User: The target is a DUF342 domain-containing protein from Streptosporangiales.

Target sequence: MSIEDEIRQVEEDLARLRAENKDMRDQIRTMGATDQIEISAMISQSDEQLELIAELERRRDRLMEKQKEEGAH

Starting antibody Fv, with heavy (HC) and light (LC) chains each numbered sequentially: VH: EVQLQQSGAELVRPGASVKLSCTASGFTDTVYIMHWVKQRPEQGLEWIGRIVPSAGSTRYAPKFQDKATITADTSSNTAYLQLSSLTSEDTAVYYCTRSQPRRSLVLEYWGQGTTLTVSS VL: DIQMTQTTSSLSASLGDRVTISCRASQDIFYNLNWYQQKPDGTVKLLIYYTIKLHSGVPSRFSGSGSGTDYSLTISNLEQEDIATYFCQQSWTYPYTFGGGTKLEIK

Predicted starting complex, target first:
Amino acid sequence: MSIEDEIRQVEEDLARLRAENKDMRDQIRTMGATDQIEISAMISQSDEQLELIAELERRRDRLMEKQKEEGAH
Amino acid sequence: EVQLQQSGAELVRPGASVKLSCTASGFTDTVYIMHWVKQRPEQGLEWIGRIVPSAGSTRYAPKFQDKATITADTSSNTAYLQLSSLTSEDTAVYYCTRSQPRRSLVLEYWGQGTTLTVSS
Amino acid sequence: DIQMTQTTSSLSASLGDRVTISCRASQDIFYNLNWYQQKPDGTVKLLIYYTIKLHSGVPSRFSGSGSGTDYSLTISNLEQEDIATYFCQQSWTYPYTFGGGTKLEIK
């Protein structure tokens, strides 16, 4: 798998995770006060998903740096 | 039908190293988390650590930091647990587990377990 | 590390009974509490996640409750297939930690 292919895959994964995270945040906004446990669960899920996004962003940044090195003489 | 299939039982000598494997099938997500869990009689279940294969990033319980190395091969959907400098304390059943992105804090799927016996 | 305690290590009950298994965390885990079932053959599966949520395919006779440091798994209308060891586990902070397990036997 080329570096270009790896970057493309990570960017697709990031787009999917960011969309899922936005959906979770939107759902939390519409939940009622009687859903305390459910709200807490979704906040915990959303926060962990942000950590996954950050891990993938760091991988994307490393791949992009590697790609620059291959393109330079 | 999703499945985590673990490698077979191992019998090894003290001081050696071993590498256990866990192959996923039937999953469609490209981002996921693979964990390893140790079970000894009377010691219960211990979380060893985890890897995010698509990011290549790992995290370990402090107790296992110098014992375990978790790796993954995304092309074969396989995660690995390598244990070094084996002693009798490493005799246990080892499980792989998988978390999906929308339930990332949950050990949602479990492999069948691999028995490791360290005997002189 | 967060210590998880299941004070009852073994429990015996009759078919059709309602049993409650307790789990206590050494600090607040904010509903980040999961329950697992380990059958005698070693097979492990998730039952309940986030204190109250039933995992797909788990019978509705299983339910969870709790808050703060105190959590419970309730099994109503016990069936023969419920012979297993039940573990709680916190996912609030790394390292994840498990309770010692409660072995359920049906007499």

All structures and effects on binding here are computed predictions, not measurements.

What happens with HC S104T/LC F30L?

Reply: The pair is predicted to be highly damaging, so the starting design stays. HC S104 in CDR-H3 grazes target Q45, E48 and Q49, while the backbone of LC F30 in CDR-L1 hydrogen-bonds to target S40. The variant cannot be placed reliably on the target, and neither swap can be blamed alone.

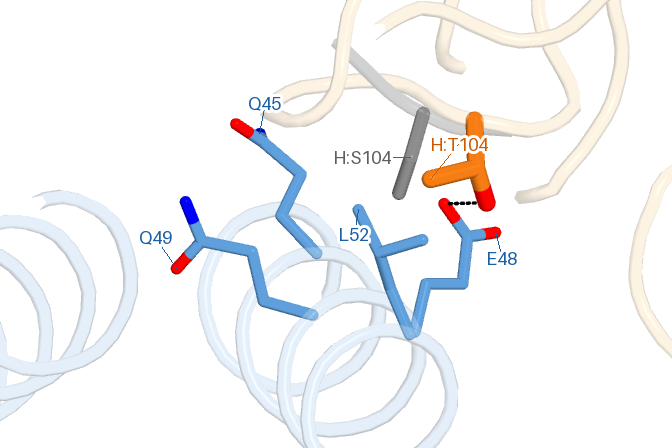
HC S104T beside target Q45, E48, Q49 and L52, with the old side chain gray, the new one orange and target residues blue. Here and below, any dashes link polar atoms that lie close in one sampled model; the text follows the consensus of the predictions, so the two can differ.

User: How does HC P101A in CDR-H3 fare?

Reply: Predicted binding is improved, making this the best design so far. Proline rests against target L17, whereas alanine makes a backbone hydrogen bond to target Q45. LC Y31 gains packing with target Q36, while LC Y50 and LC K53 lose theirs with target Q45 and E38, respectively. Removing proline's rigid ring may let the loop settle more comfortably.

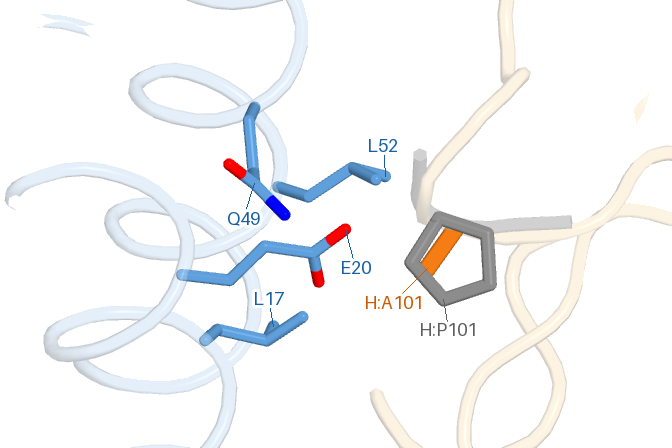
HC P101A with target L17, E20, Q49 and L52.

User: What about HC S57R in CDR-H2?

Reply: It scores far below the best design so far and is dropped. Serine both hydrogen-bonds to and lies against target E55. Arginine keeps the packing but loses the bond, and brings its positive charge near target R58. Repulsion and the missing bond probably outweigh any attraction to the glutamate.

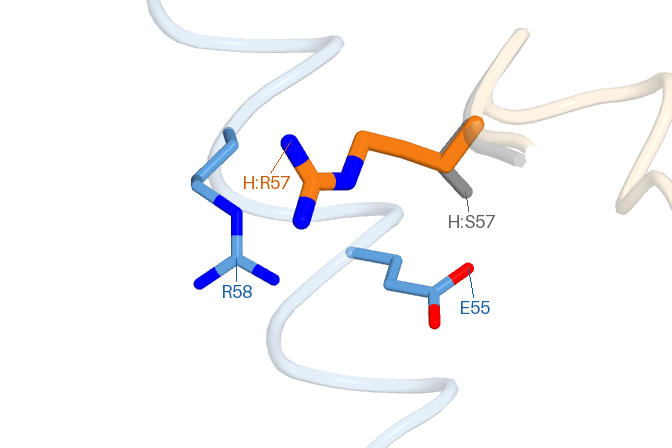
HC S57R with target E55 and R58.

User: And LC W92L in CDR-L3?

Reply: Predicted binding is essentially unchanged, and the swap is not kept. Tryptophan only brushes target S44, and leucine has no lasting contact. LC Y50 gains packing with target S40 and hydrogen bonds to the target backbone at S40 and A41. This may offset the lost bonds from LC F30 and N32 to target S40 and S44, and the lost packing of LC Y31 against target Q36.

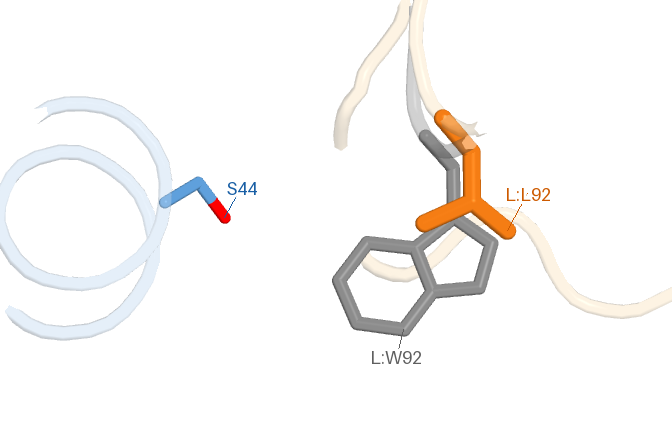
LC W92L beside target S44.

User: What does HC A55G do?

Reply: It brings a large predicted loss, so alanine stays. This CDR-H2 alanine nestles against target E55 and L56. Glycine preserves the backbone hydrogen bond to target R62 but loses that packing, and HC V31 also loses its hold on target L17 and L56. A single methyl group appears to help seat both loops, though glycine's flexibility could also contribute.

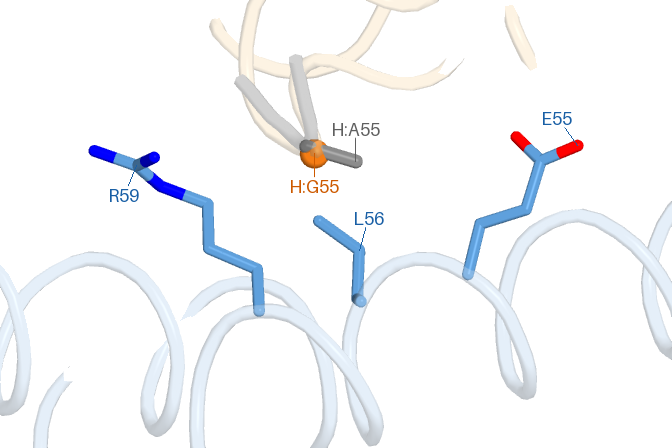
HC A55G with target E55, L56 and R59.

User: How does LC K53R in CDR-L2 compare?

Reply: Predicted binding is reduced, and lysine is retained. It forms a salt bridge with target E38, which arginine hardly contacts. Both side chains are positive, so the likely issue is geometry: arginine's longer reach and broad, flat tip may fit this spot less well.

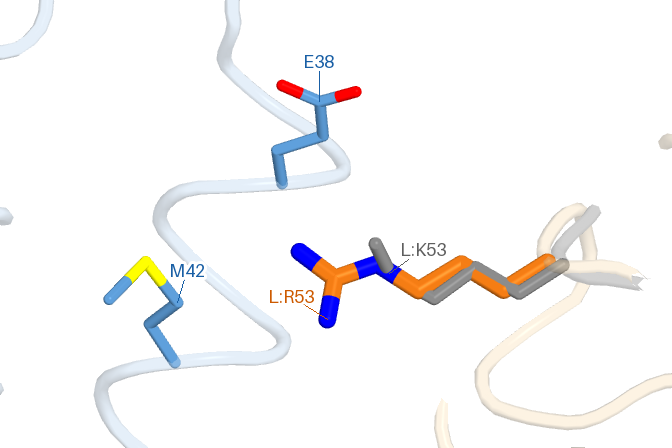
LC K53R with target E38 and M42.

User: What is the result of LC N32Y?

Reply: The swap is predicted to be very damaging and is discarded. This CDR-L1 asparagine hydrogen-bonds to target S44. With tyrosine, no dependable binding arrangement emerges. The ring may be too bulky so close to the target helix, but there are no reliable new contacts to confirm that.

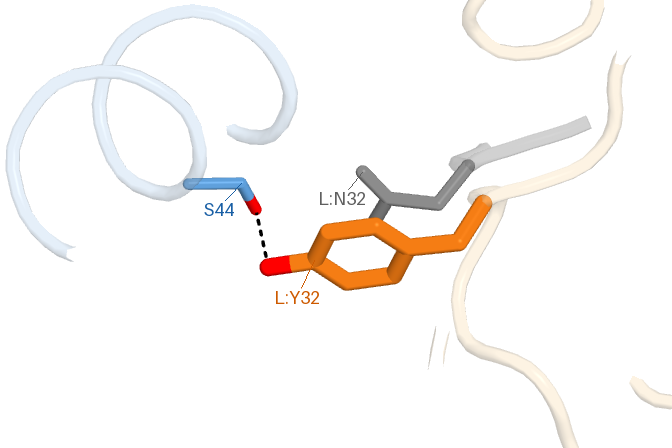
LC N32Y beside target S44.

User: And HC L105Y in CDR-H3?

Reply: This variant scores far below the best design so far, so leucine stays. Leucine lies against target S44 and E48, while tyrosine keeps only the E48 contact. HC A101 and S104 also lose their hydrogen bonds to target Q45, although LC Y50 gains packing there. The larger ring plausibly shifts the loop away from its bonding position.

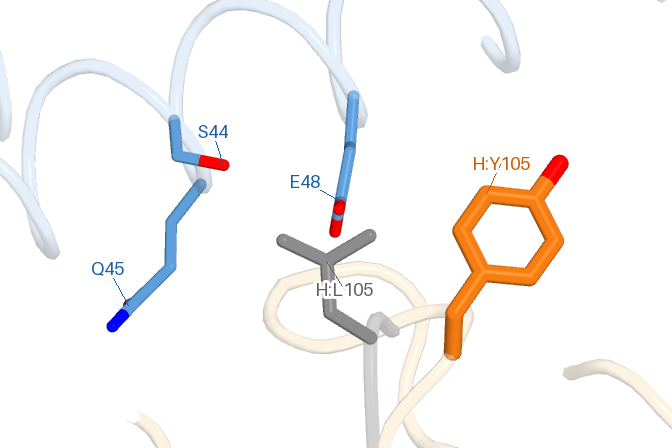
HC L105Y with target S44, Q45 and E48.

User: What comes of LC N32D/Y50W?

Reply: Predicted binding is sharply reduced, and neither swap is kept. Beforehand, LC N32 hydrogen-bonds to target S44, while LC Y50 in CDR-L2 sits against target A41 and hydrogen-bonds to target Q45. The variant's placement is too uncertain to read contacts from. Burying a new charge or fitting a larger ring could be costly, but the effects cannot be separated.

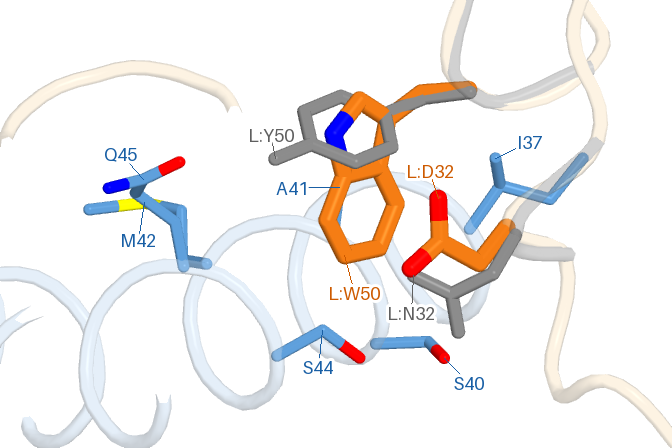
LC N32D/Y50W laid onto the earlier design's pose, with target I37, S40, A41, M42, S44 and Q45.

User: How about LC N32S/I52N?

Reply: The pair is predicted to be advantageous and becomes the best design so far. LC S32 gives up the hydrogen bond to target S44 and has no stable target contact. In CDR-L2, LC N52 leans on target I37 as isoleucine did, and LC T51 now joins it. A closer fit around that hydrophobic residue may help, but neither swap can take the credit alone.

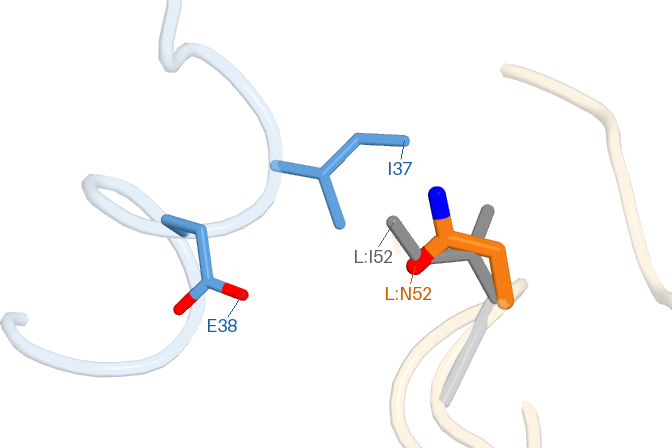
LC I52N with target I37 and E38.

User: What does HC R102K in CDR-H3 do?

Reply: It is predicted to be tolerated, with no clear gain, so arginine remains. Arginine skims target E20, M24, Q45 and Q49, and lysine skims only Q45. Neither side chain is firmly engaged, which probably explains why exchanging these positive residues matters little.

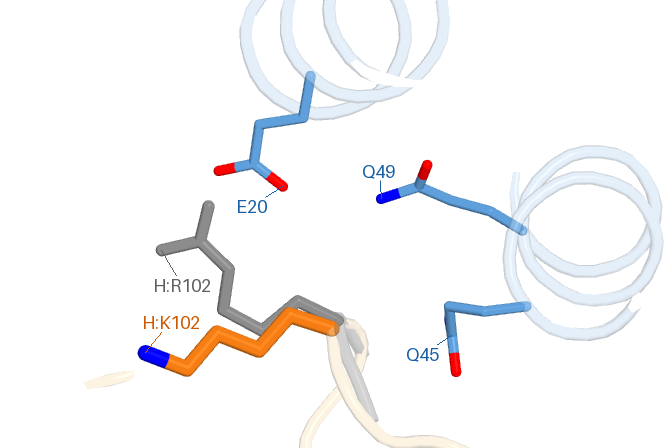
HC R102K with target E20, Q45 and Q49.

User: What happens with HC A101P?

Reply: Restoring proline gives a predicted loss, so alanine is carried forward. Both residues make the backbone hydrogen bond to target Q45 here, so that contact does not explain the difference. Alanine is favored in both backgrounds, perhaps because it leaves the loop less constrained.

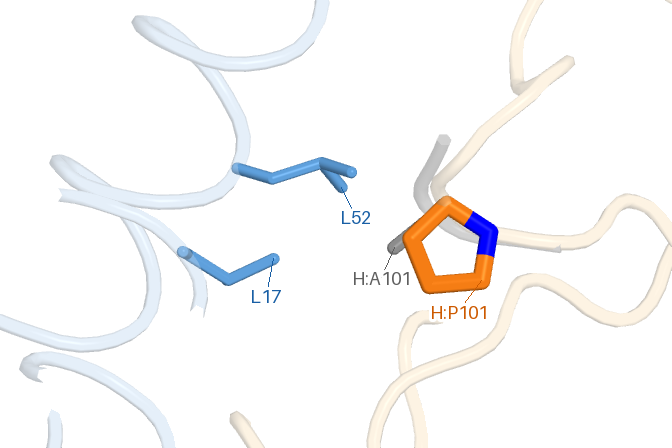
HC A101P with target L17 and L52.

User: And HC S104L?

Reply: It scores above the best design so far and takes its place. Serine hydrogen-bonds to target Q45 through both side chain and backbone. Leucine keeps the backbone bond and fits against target Q45, E48, Q49 and L52. HC R102 gains a backbone bond to target Q45, while HC V31 loses its packing with target L56. The benefit probably comes from covering target L52 and the carbon stems of its polar neighbors, which offer a nonpolar surface.

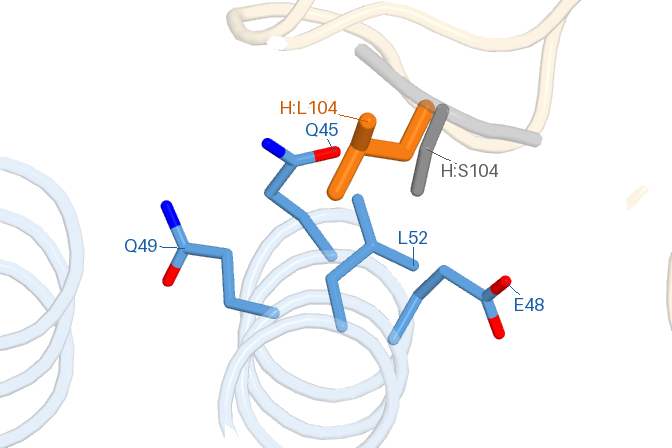
HC S104L with target Q45, E48, Q49 and L52.

User: How does HC G56D in CDR-H2 fare?

Reply: Predicted binding is about unchanged, and glycine stays. Glycine makes only glancing contact with target R59. Aspartate brushes target R59 and R62 without forming a salt bridge, and HC I33 loses its packing against target L52. Merely placing an opposite charge nearby seems insufficient.

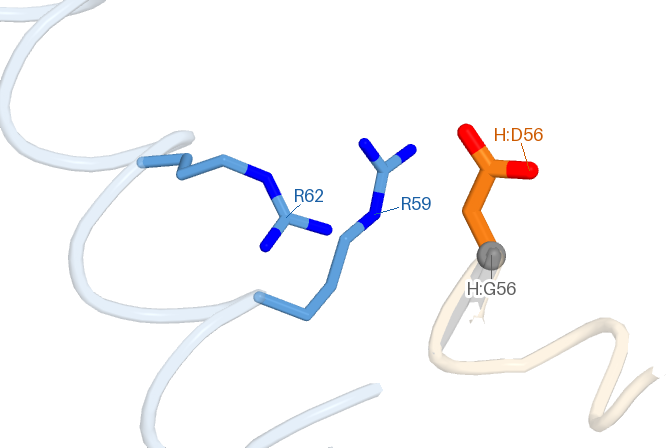
HC G56D with target R59 and R62.

User: What about HC R50L/LC Y31R?

Reply: The result is a large predicted loss, and both swaps are dropped. In CDR-H2, leucine removes the salt bridge from HC R50 to target E55 and finds no stable partner. In CDR-L1, arginine keeps tyrosine's contact with target I37 but loses its hydrogen bond and packing with target Q36.

HC V31 replaces HC I33 against target L52, HC S57 loses packing with target E55, and LC F30 loses its bond to target S40. The missing salt bridge is a plausible cause, but either swap could contribute.

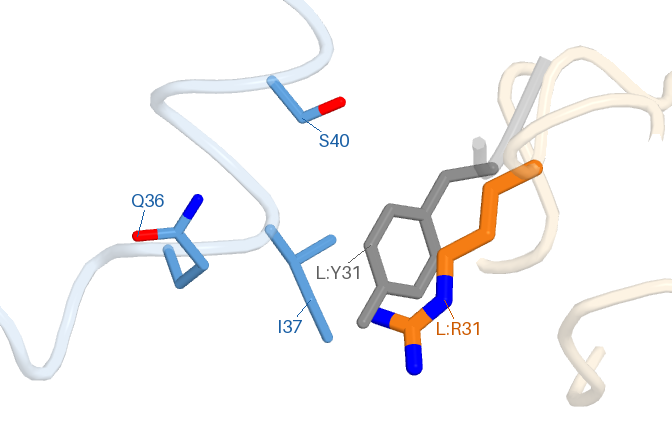
LC Y31R with target Q36, I37 and S40.

User: Which design is best overall, and what does this target want from a binder?

Reply: The best carries HC P101A/S104L and LC N32S/I52N. It scores far above the starting design and has a confidently predicted interface.

Final sequence: VH: EVQLQQSGAELVRPGASVKLSCTASGFTDTVYIMHWVKQRPEQGLEWIGRIVPSAGSTRYAPKFQDKATITADTSSNTAYLQLSSLTSEDTAVYYCTRSQARRLLVLEYWGQGTTLTVSS VL: DIQMTQTTSSLSASLGDRVTISCRASQDIFYSLNWYQQKPDGTVKLLIYYTNKLHSGVPSRFSGSGSGTDYSLTISNLEQEDIATYFCQQSWTYPYTFGGGTKLEIK

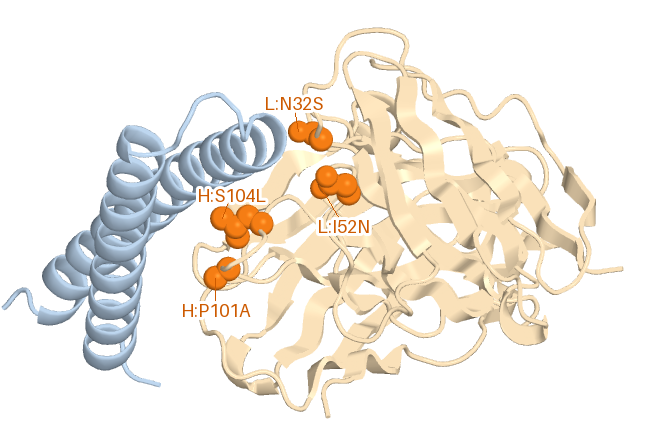
The final complex, with the target pale blue, the binder pale orange and side chains that differ from the start as orange spheres.

The predictions favor a binder that follows the target's helical surface with closely fitted side chains. At the center, leucines at HC 104 and 105 cover target S44, Q45, E48, Q49 and L52. Alanine is preferred to proline at HC 101, the CDR-H3 backbone hydrogen-bonds to target Q45, and LC Y94 bonds to target E48.

On one side, target E55 is met by positive HC R50, the small hydroxyl side chain of HC S57 and the methyl of HC A55. Hydrophobic HC V31, I33 and V52 cover target L17 and L52, while HC T30 hydrogen-bonds to target D13 and R16. On the other side, lysine at LC 53 suits target E38, and tyrosines at LC 31 and 50 meet target Q36, I37 and A41. The small polar residues LC S32 and N52 are favored as a pair.

The predictions argue against tyrosine at LC 32 or HC 105, glycine at HC 55, and arginine at HC 57 or LC 53. HC S104T/LC F30L, LC N32D/Y50W and HC R50L/LC Y31R are disfavored as pairs, with individual effects unresolved. Overall, they favor added aliphatic packing from CDR-H3, with the salt bridges to target E38 and E55 left intact.